# Fitting a minibinder to a charged site on a LuxR-type domain

How can a small helical protein cover exposed hydrophobic side chains while accommodating the charged groups around them? That is the problem posed by this site on an HTH luxR-type domain-containing protein from Alteromonadaceae, where phenylalanine and leucine lie among arginine, lysine and threonine. All structures and binding effects here are computed, not measured.

Target sequence: MSTVNDNSTEKCVSALSKREHQVMEYVVMGLSNKLIARELFLTERTIKFHCSNIYRKLCIKNRASLALFAKQSGLITGAERAA

Starting binder, 94 residues: SRRLRRRAKRVIRALIPIIEELIEAVADVDEEEGAKFEADKRQLERVAKADLSARQLADVAGDELAYLGTYPLVRGRVARLRPRHDVLQAEVDQ

The predicted pose of the binder on its target:
Amino acid sequence: MSTVNDNSTEKCVSALSKREHQVMEYVVMGLSNKLIARELFLTERTIKFHCSNIYRKLCIKNRASLALFAKQSGLITGAERAA
Amino acid sequence: SRRLRRRAKRVIRALIPIIEELIEAVADVDEEEGAKFEADKRQLERVAKADLSARQLADVAGDELAYLGTYPLVRGRVARLRPRHDVLQAEVDQ
Repeated sequence: MSTVNDNSTEKCVSALSKREHQVMEYVVMGLSNKLIARELFLTERTIKFHCSNIYRKLCIKNRASLALFAKQSGLITGAERAA
Repeated sequence: SRRLRRRAKRVIRALIPIIEELIEAVADVDEEEGAKFEADKRQLERVAKADLSARQLADVAGDELAYLGTYPLVRGRVARLRPRHDVLQAEVDQ
């Protein structure tokens, strides 16, 4: 059985910076960019910048795709916490 | 520590003139972009005065350096500030 997709997923997630990983966790939890910006003492533009980097590094298109990616992967940030 | 917090606030304050250069660059060209940079500046001013830990301040400074580093106009200034931030971040992470 091939684990190429799982291995690629772990490599992509490990390419995230510490802060990008933190931002990704908030996105998966369902927080808006406004709320994430408040939590991290940033503006929404800086959050959008981090999200853009996350999408690029994970090879996904947008926020909705990130949420789906987390559900399907199960391994990114404890995706079951999305409940 | 208070010394690390003070150093972190100095890095935060050093970002303000960099944002001001971006504001000037768009002043007569793109009013909406200028307003968004003004909001970025105001946020950093609030952060510099806020009762935040050295770690929180260093994290904000690192995020803003990464973000501002995407603008060619200020890339050199960002690059010159980054080593000061990296030393601070390493000490905070201990």

At the start, binder helix 3 lies across target R19, F41, L42, T46, F49 and H50, while helix 2 meets target F41 through T43. Target residues are always labeled as such, and all others belong to the binder. Each variant is made from, and compared with, the best design so far. Its edits carry forward only if it improves on that design.

## E33->T, R55->Q, E64->Q and D93->G

What do these edits do to target engagement? They probably weaken it greatly.

E33 loses its salt bridge to target R45, D93 its bridge to target K18, and the unedited D59 its bridge to target R19. Q64 still hydrogen bonds to target T46. The combined loss of charge pairing may outweigh any relief from removing R55, a positive charge near target K18.

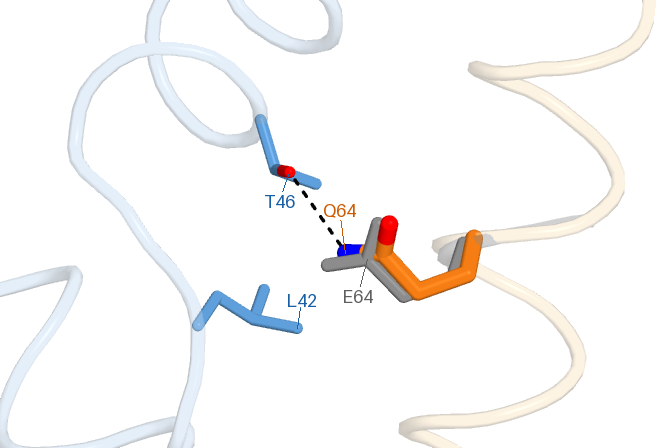
E64->Q beside target L42 and T46, with the old side chain gray, the new one orange and target residues blue. The close-ups each come from a single predicted structure, whose polar contacts are dashed; the text follows the consensus of the predictions, so the two can differ.

## D40->E and D63->S

Does this pair make the binder less effective? Yes, it is predicted to bind far less effectively.

On helix 2, the longer E40 keeps the hydrogen bond to target T43 and adds one to target T46. On helix 3, S63 hydrogen bonds to target R19 and H50, but the salt bridges from positions 63 and 59 to that arginine disappear. Their loss may contribute, although neither edit is tested alone.

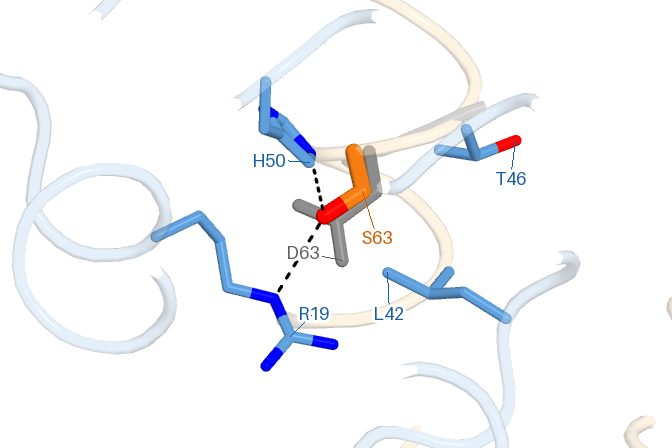
D63->S among target R19, L42, T46 and H50.

## Q43->N and D63->S

Do these edits raise, lower or preserve binding? They roughly preserve it in the prediction, so the starting design stays.

The shorter N43 on helix 2 keeps the hydrogen bond to the backbone of target F41, though it no longer rests against that residue. Target R19 again loses its salt bridges, so that loss alone cannot explain the previous result. The cost of S63 seems to depend on the accompanying edit.

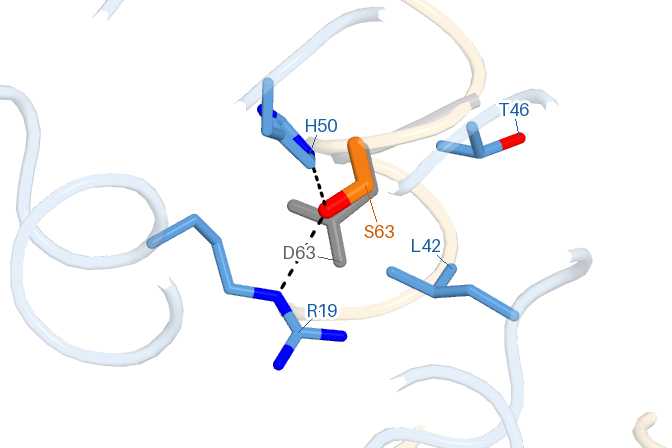
D63->S with target R19, L42, T46 and H50 nearby.

## D59->Q and T70->I

Do these helix 3 edits reduce affinity? Yes, computed affinity decreases.

Q59 still lies against target R19 but, being neutral, cannot form a salt bridge. I70 touches target F49 as threonine did. The missing charge is a plausible cause, even though R55 also ceases to crowd the positive target K18.

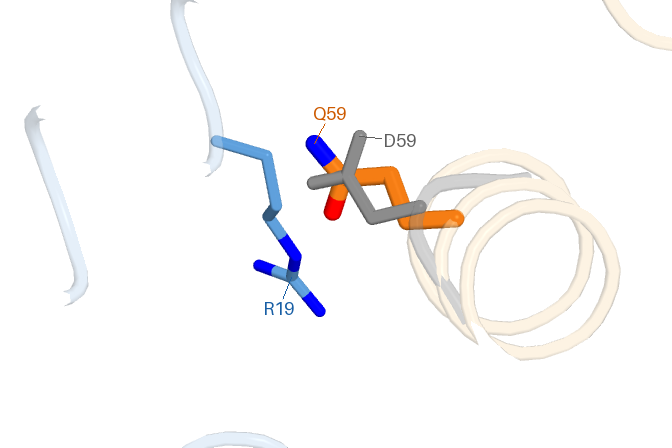
D59->Q beside target R19.

## D63->S and E64->M

Is this combination deleterious to binding? Yes, it is predicted to be severely so.

The binder can no longer be placed reliably, so its new contacts are unknown. Previously, D63 paired with target R19 and hydrogen bonded to target H50, while E64 hydrogen bonded to target T46. Replacing both neighboring acids may leave the middle of helix 3 with too little polar anchoring.

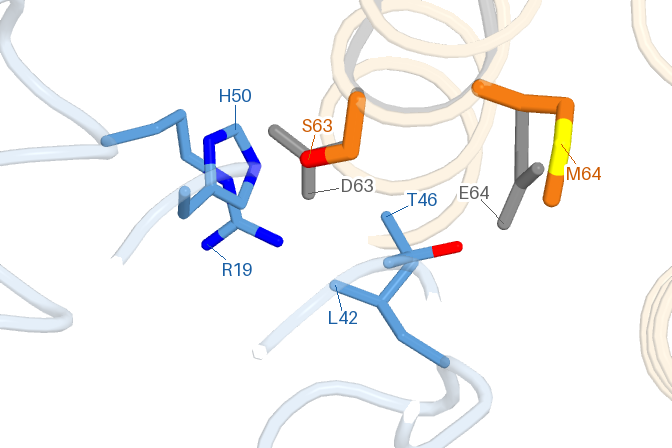
D63->S and E64->M, laid onto the earlier design's pose, with target R19, L42, T46 and H50.

## A61->I and D63->S

If the binder carried these edits, would binding get stronger? No, it would be expected to weaken sharply.

Neither alanine nor isoleucine at position 61 makes a lasting target contact. The salt bridges to target R19 vanish again, S63 no longer presses against target H50, and E64 loses its hydrogen bond to target T46. The bulkier isoleucine may act indirectly, by shifting how helix 3 sits.

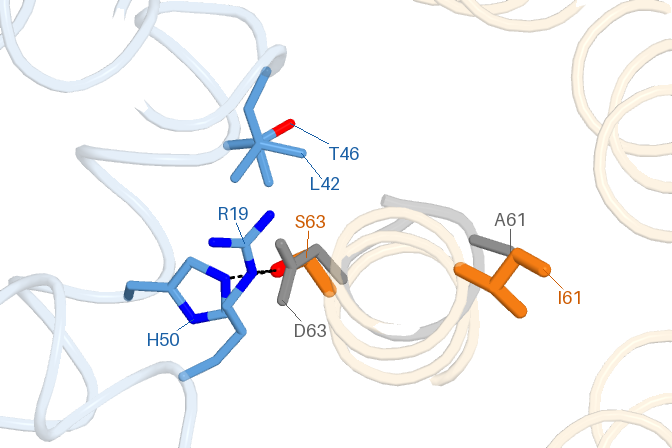
A61->I and D63->S with target R19, L42, T46 and H50.

## E33->A and Q43->L

How does target engagement respond to this pair? It probably becomes much weaker.

No dependable bound arrangement emerges. Alanine cannot reproduce the salt bridge from E33 to target R45, and a leucine side chain cannot make the hydrogen bond from Q43 to the backbone of target F41. Even beside hydrophobic side chains, an exposed backbone may need a polar partner.

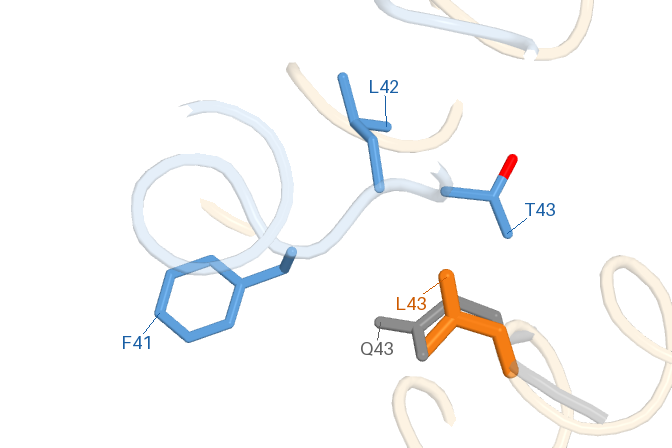
Q43->L, laid onto the earlier design's pose, with target F41, L42 and T43.

## K36->Y and A66->F

Do these aromatic side chains make the binder less effective? Yes, modelled binding is poorer.

Loop residue Y36 lies against target R45 as lysine did, and F66 on helix 3 meets target F49 as alanine did. Meanwhile, D63 loses its close fit against target H50. The rings gain no new partners, and their bulk may disturb the neighboring fit.

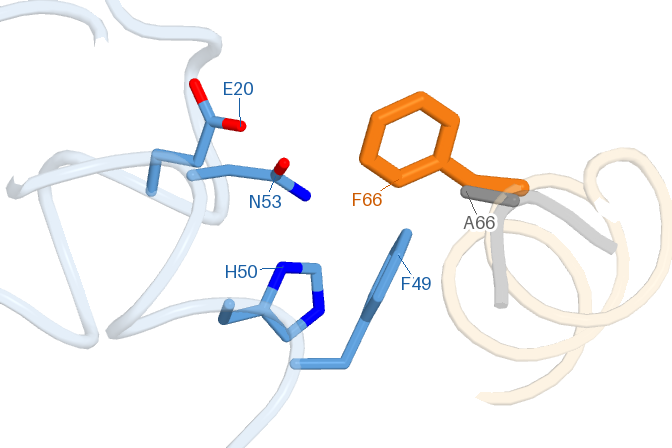
A66->F among target E20, F49, H50 and N53.

## D59->Q and A66->I

Is binding raised, lowered or preserved by these edits? The prediction is that it is lowered.

Q59 gives up the salt bridge and only grazes target R19, while I66 stays against target F49. Helix 2 contacts also shift: D40 loses its hydrogen bond to target T43, and Q43 switches from the backbone of target F41 to that of target L42. Both Q59 variants so far fare worse, which suggests that the acid matters without isolating it.

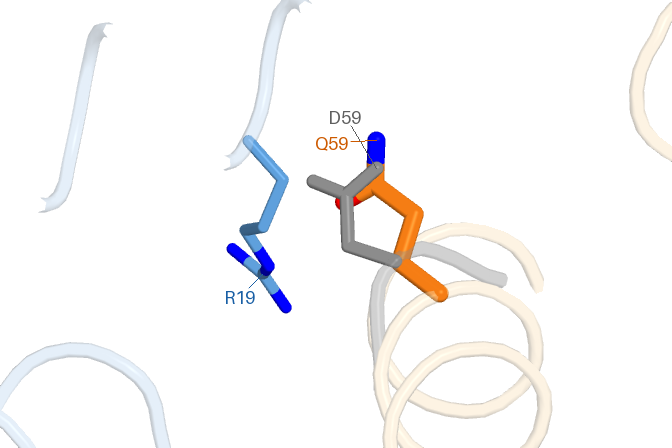
D59->Q next to target R19.

## V47->I and Y71->W

Does enlarging these side chains reduce affinity? Yes, predicted affinity falls.

On helix 2, I47 settles against target F41 and L42, where valine only brushed the phenylalanine. However, loop residue W71 loses tyrosine's hydrogen bond to target R45. The bonds from D40 to target T43 and from Q43 to target F41 also go. The added hydrophobic contact apparently does not repay these polar losses.

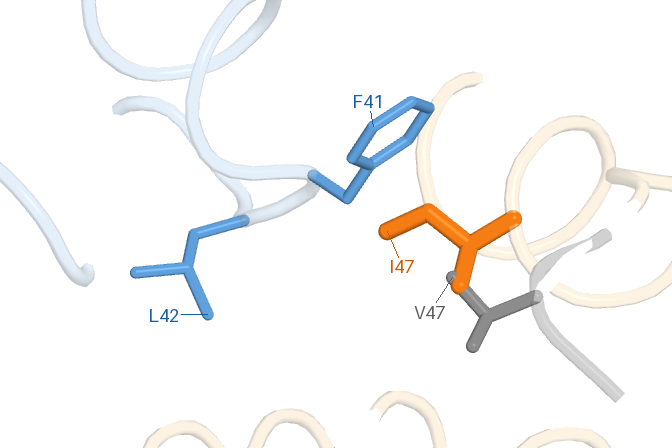
V47->I beside target F41 and L42.

## E33->N, K36->R, L52->Y and E64->Q

Is this set harmful to binding? Yes, the computed harm is large.

N33 trades a salt bridge to target R45 for a hydrogen bond, and R36 brings positive charge close to target R45 and K48. Y52 retains contact with target F41, and Q64 with target T46. Removing acids while placing arginine beside basic residues probably worsens the electrostatic match.

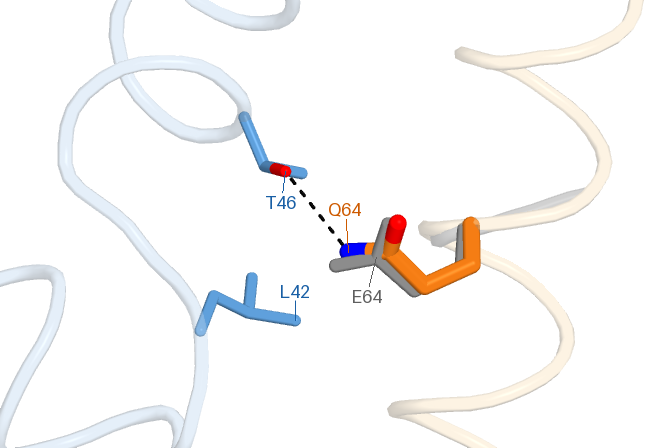
E64->Q next to target L42 and T46.

## D40->S, Q56->V, D59->Y and T70->H

Would a binder with these edits hold the target more strongly? No, its hold is predicted to weaken greatly.

Its position on the target becomes uncertain. Before editing, D40 hydrogen bonded to target T43, Q56 skimmed target F41, D59 paired with target R19, and T70 touched target F49. Losing both acids is a reasonable explanation, but there are no trustworthy new contacts to confirm it.

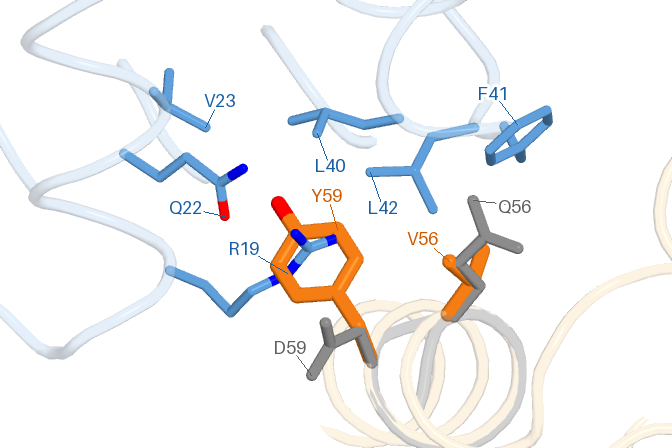
Q56->V and D59->Y, laid onto the earlier design's pose, with target R19, Q22, V23, L40, F41 and L42.

## D40->S, Q43->K, D59->Q and Y67->W

What follows for target engagement from these edits? Probably a steep decline.

Again, no credible complex is found. The edits remove the acids facing target T43 and R19, put lysine where Q43 bonded to the backbone of target F41, and enlarge the ring that met target R45 and F49. The shift toward positive charge may suit this basic site poorly.

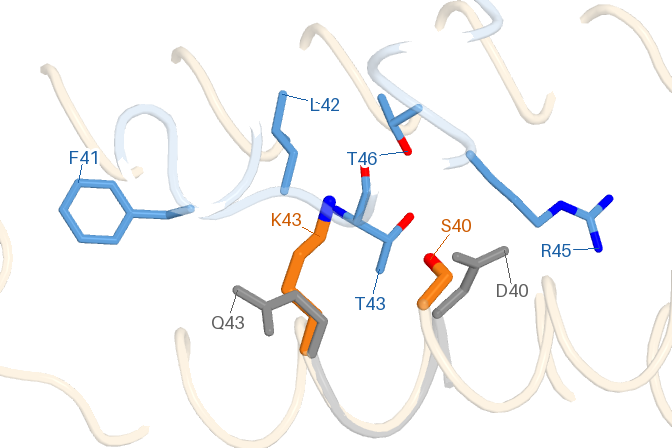
D40->S and Q43->K, laid onto the earlier design's pose, with target F41, L42, T43, R45 and T46.

## K36->E, D40->E, Q43->N and Y67->F

Do these edits leave the binder less effective? No, it is predicted to bind more effectively, and this variant becomes the best design so far.

E36 lies against target R45, replacing a positive neighbor with a negative one. E40 hydrogen bonds to target T46 as well as target T43, and N43 preserves the bond to the backbone of target F41. F67 gives up tyrosine's hydrogen bond to target R45 but stays against it and target F49. The charge reversal plausibly helps, but no edit can take sole credit, and E40 and N43 each failed to bring a gain alongside S63.

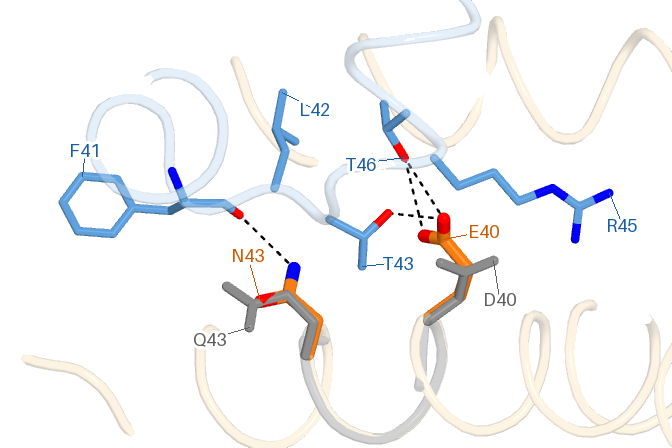
D40->E and Q43->N with target F41, L42, T43, R45 and T46.

## E33->F, E36->W, N43->F and T70->V

Do these hydrophobic replacements raise, lower or preserve binding? They lower predicted binding drastically and are discarded.

The variant has no convincing placement. Rings replace both E33 and E36 beside target R45, as well as the amide that bonded to the backbone of target F41, while valine replaces threonine at target F49. Hydrophobic bulk seems a poor substitute for those polar groups.

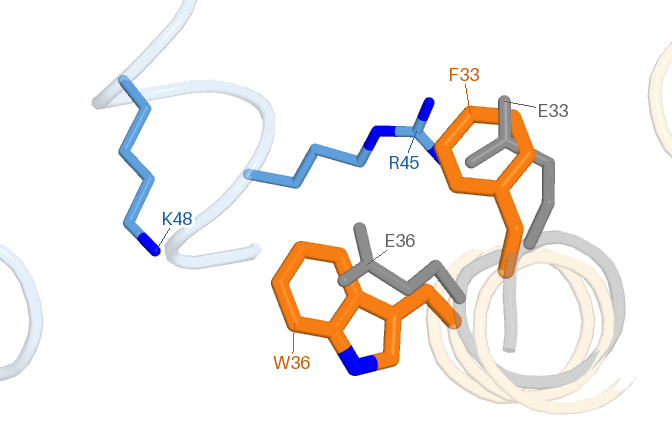
E33->F and E36->W, laid onto the earlier design's pose, with target R45 and K48.

## E33->D and R55->I

Does this pair reduce affinity? No, computed affinity increases, and both edits are kept.

I55 on helix 3 makes only a glancing contact with target K18, but removes the positive charge beside it. The shorter D33 on helix 1 loses its salt bridge to target R45. That arginine now pairs with E40, which releases target T46, and E36 exchanges its packing against the arginine for a backbone hydrogen bond. E64 also gains contact with target L42. Reduced repulsion and rearranged charge pairing may both contribute.

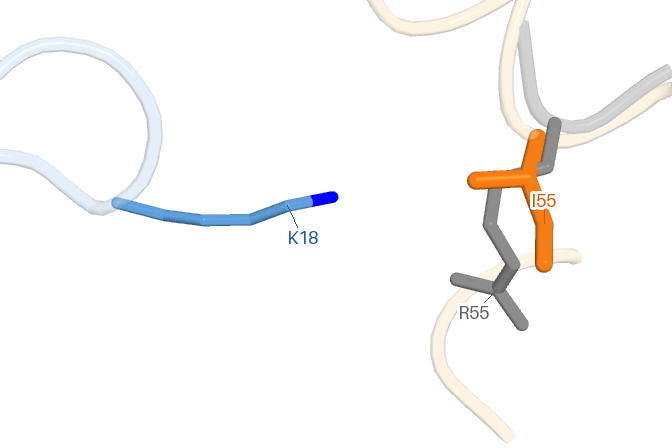
R55->I beside target K18.

## What this target wants from a binder

The best design overall carries E33->D, K36->E, D40->E, Q43->N, R55->I and Y67->F. It is predicted to bind far better than the start, and its interface is modelled with confidence.

Final sequence: SRRLRRRAKRVIRALIPIIEELIEAVADVDEEDGAEFEAEKRNLERVAKADLSAIQLADVAGDELAFLGTYPLVRGRVARLRPRHDVLQAEVDQ

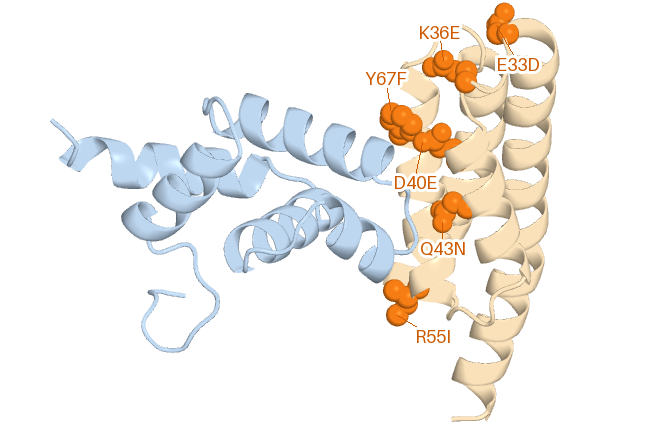
The whole final complex, with the target pale blue, the binder pale orange and side chains that differ from the start as orange spheres.

The predictions favor acids facing the site's basic residues: E36 and E40 at target R45, D59 at target K18 and R19, and D63 at target R19. Position 33 can give up its direct salt bridge, at least when other acids serve that arginine.

They also favor well-placed hydrogen bonds. An amide at position 43 meets the backbone of target F41, while E40, D63, E64 and Y71 bond to target T43, H50, T46 and R45, respectively. For hydrophobic cover, L52 and V60 meet target F41, and a small A66, an aromatic F67 and T70 surround target F49.

The predictions disfavor adding positive charge near the basic residues, stripping several acids at once, and replacing polar or small side chains with large hydrophobic ones. Because every variant combines edits, these preferences are better supported as a pattern than as rules for single positions.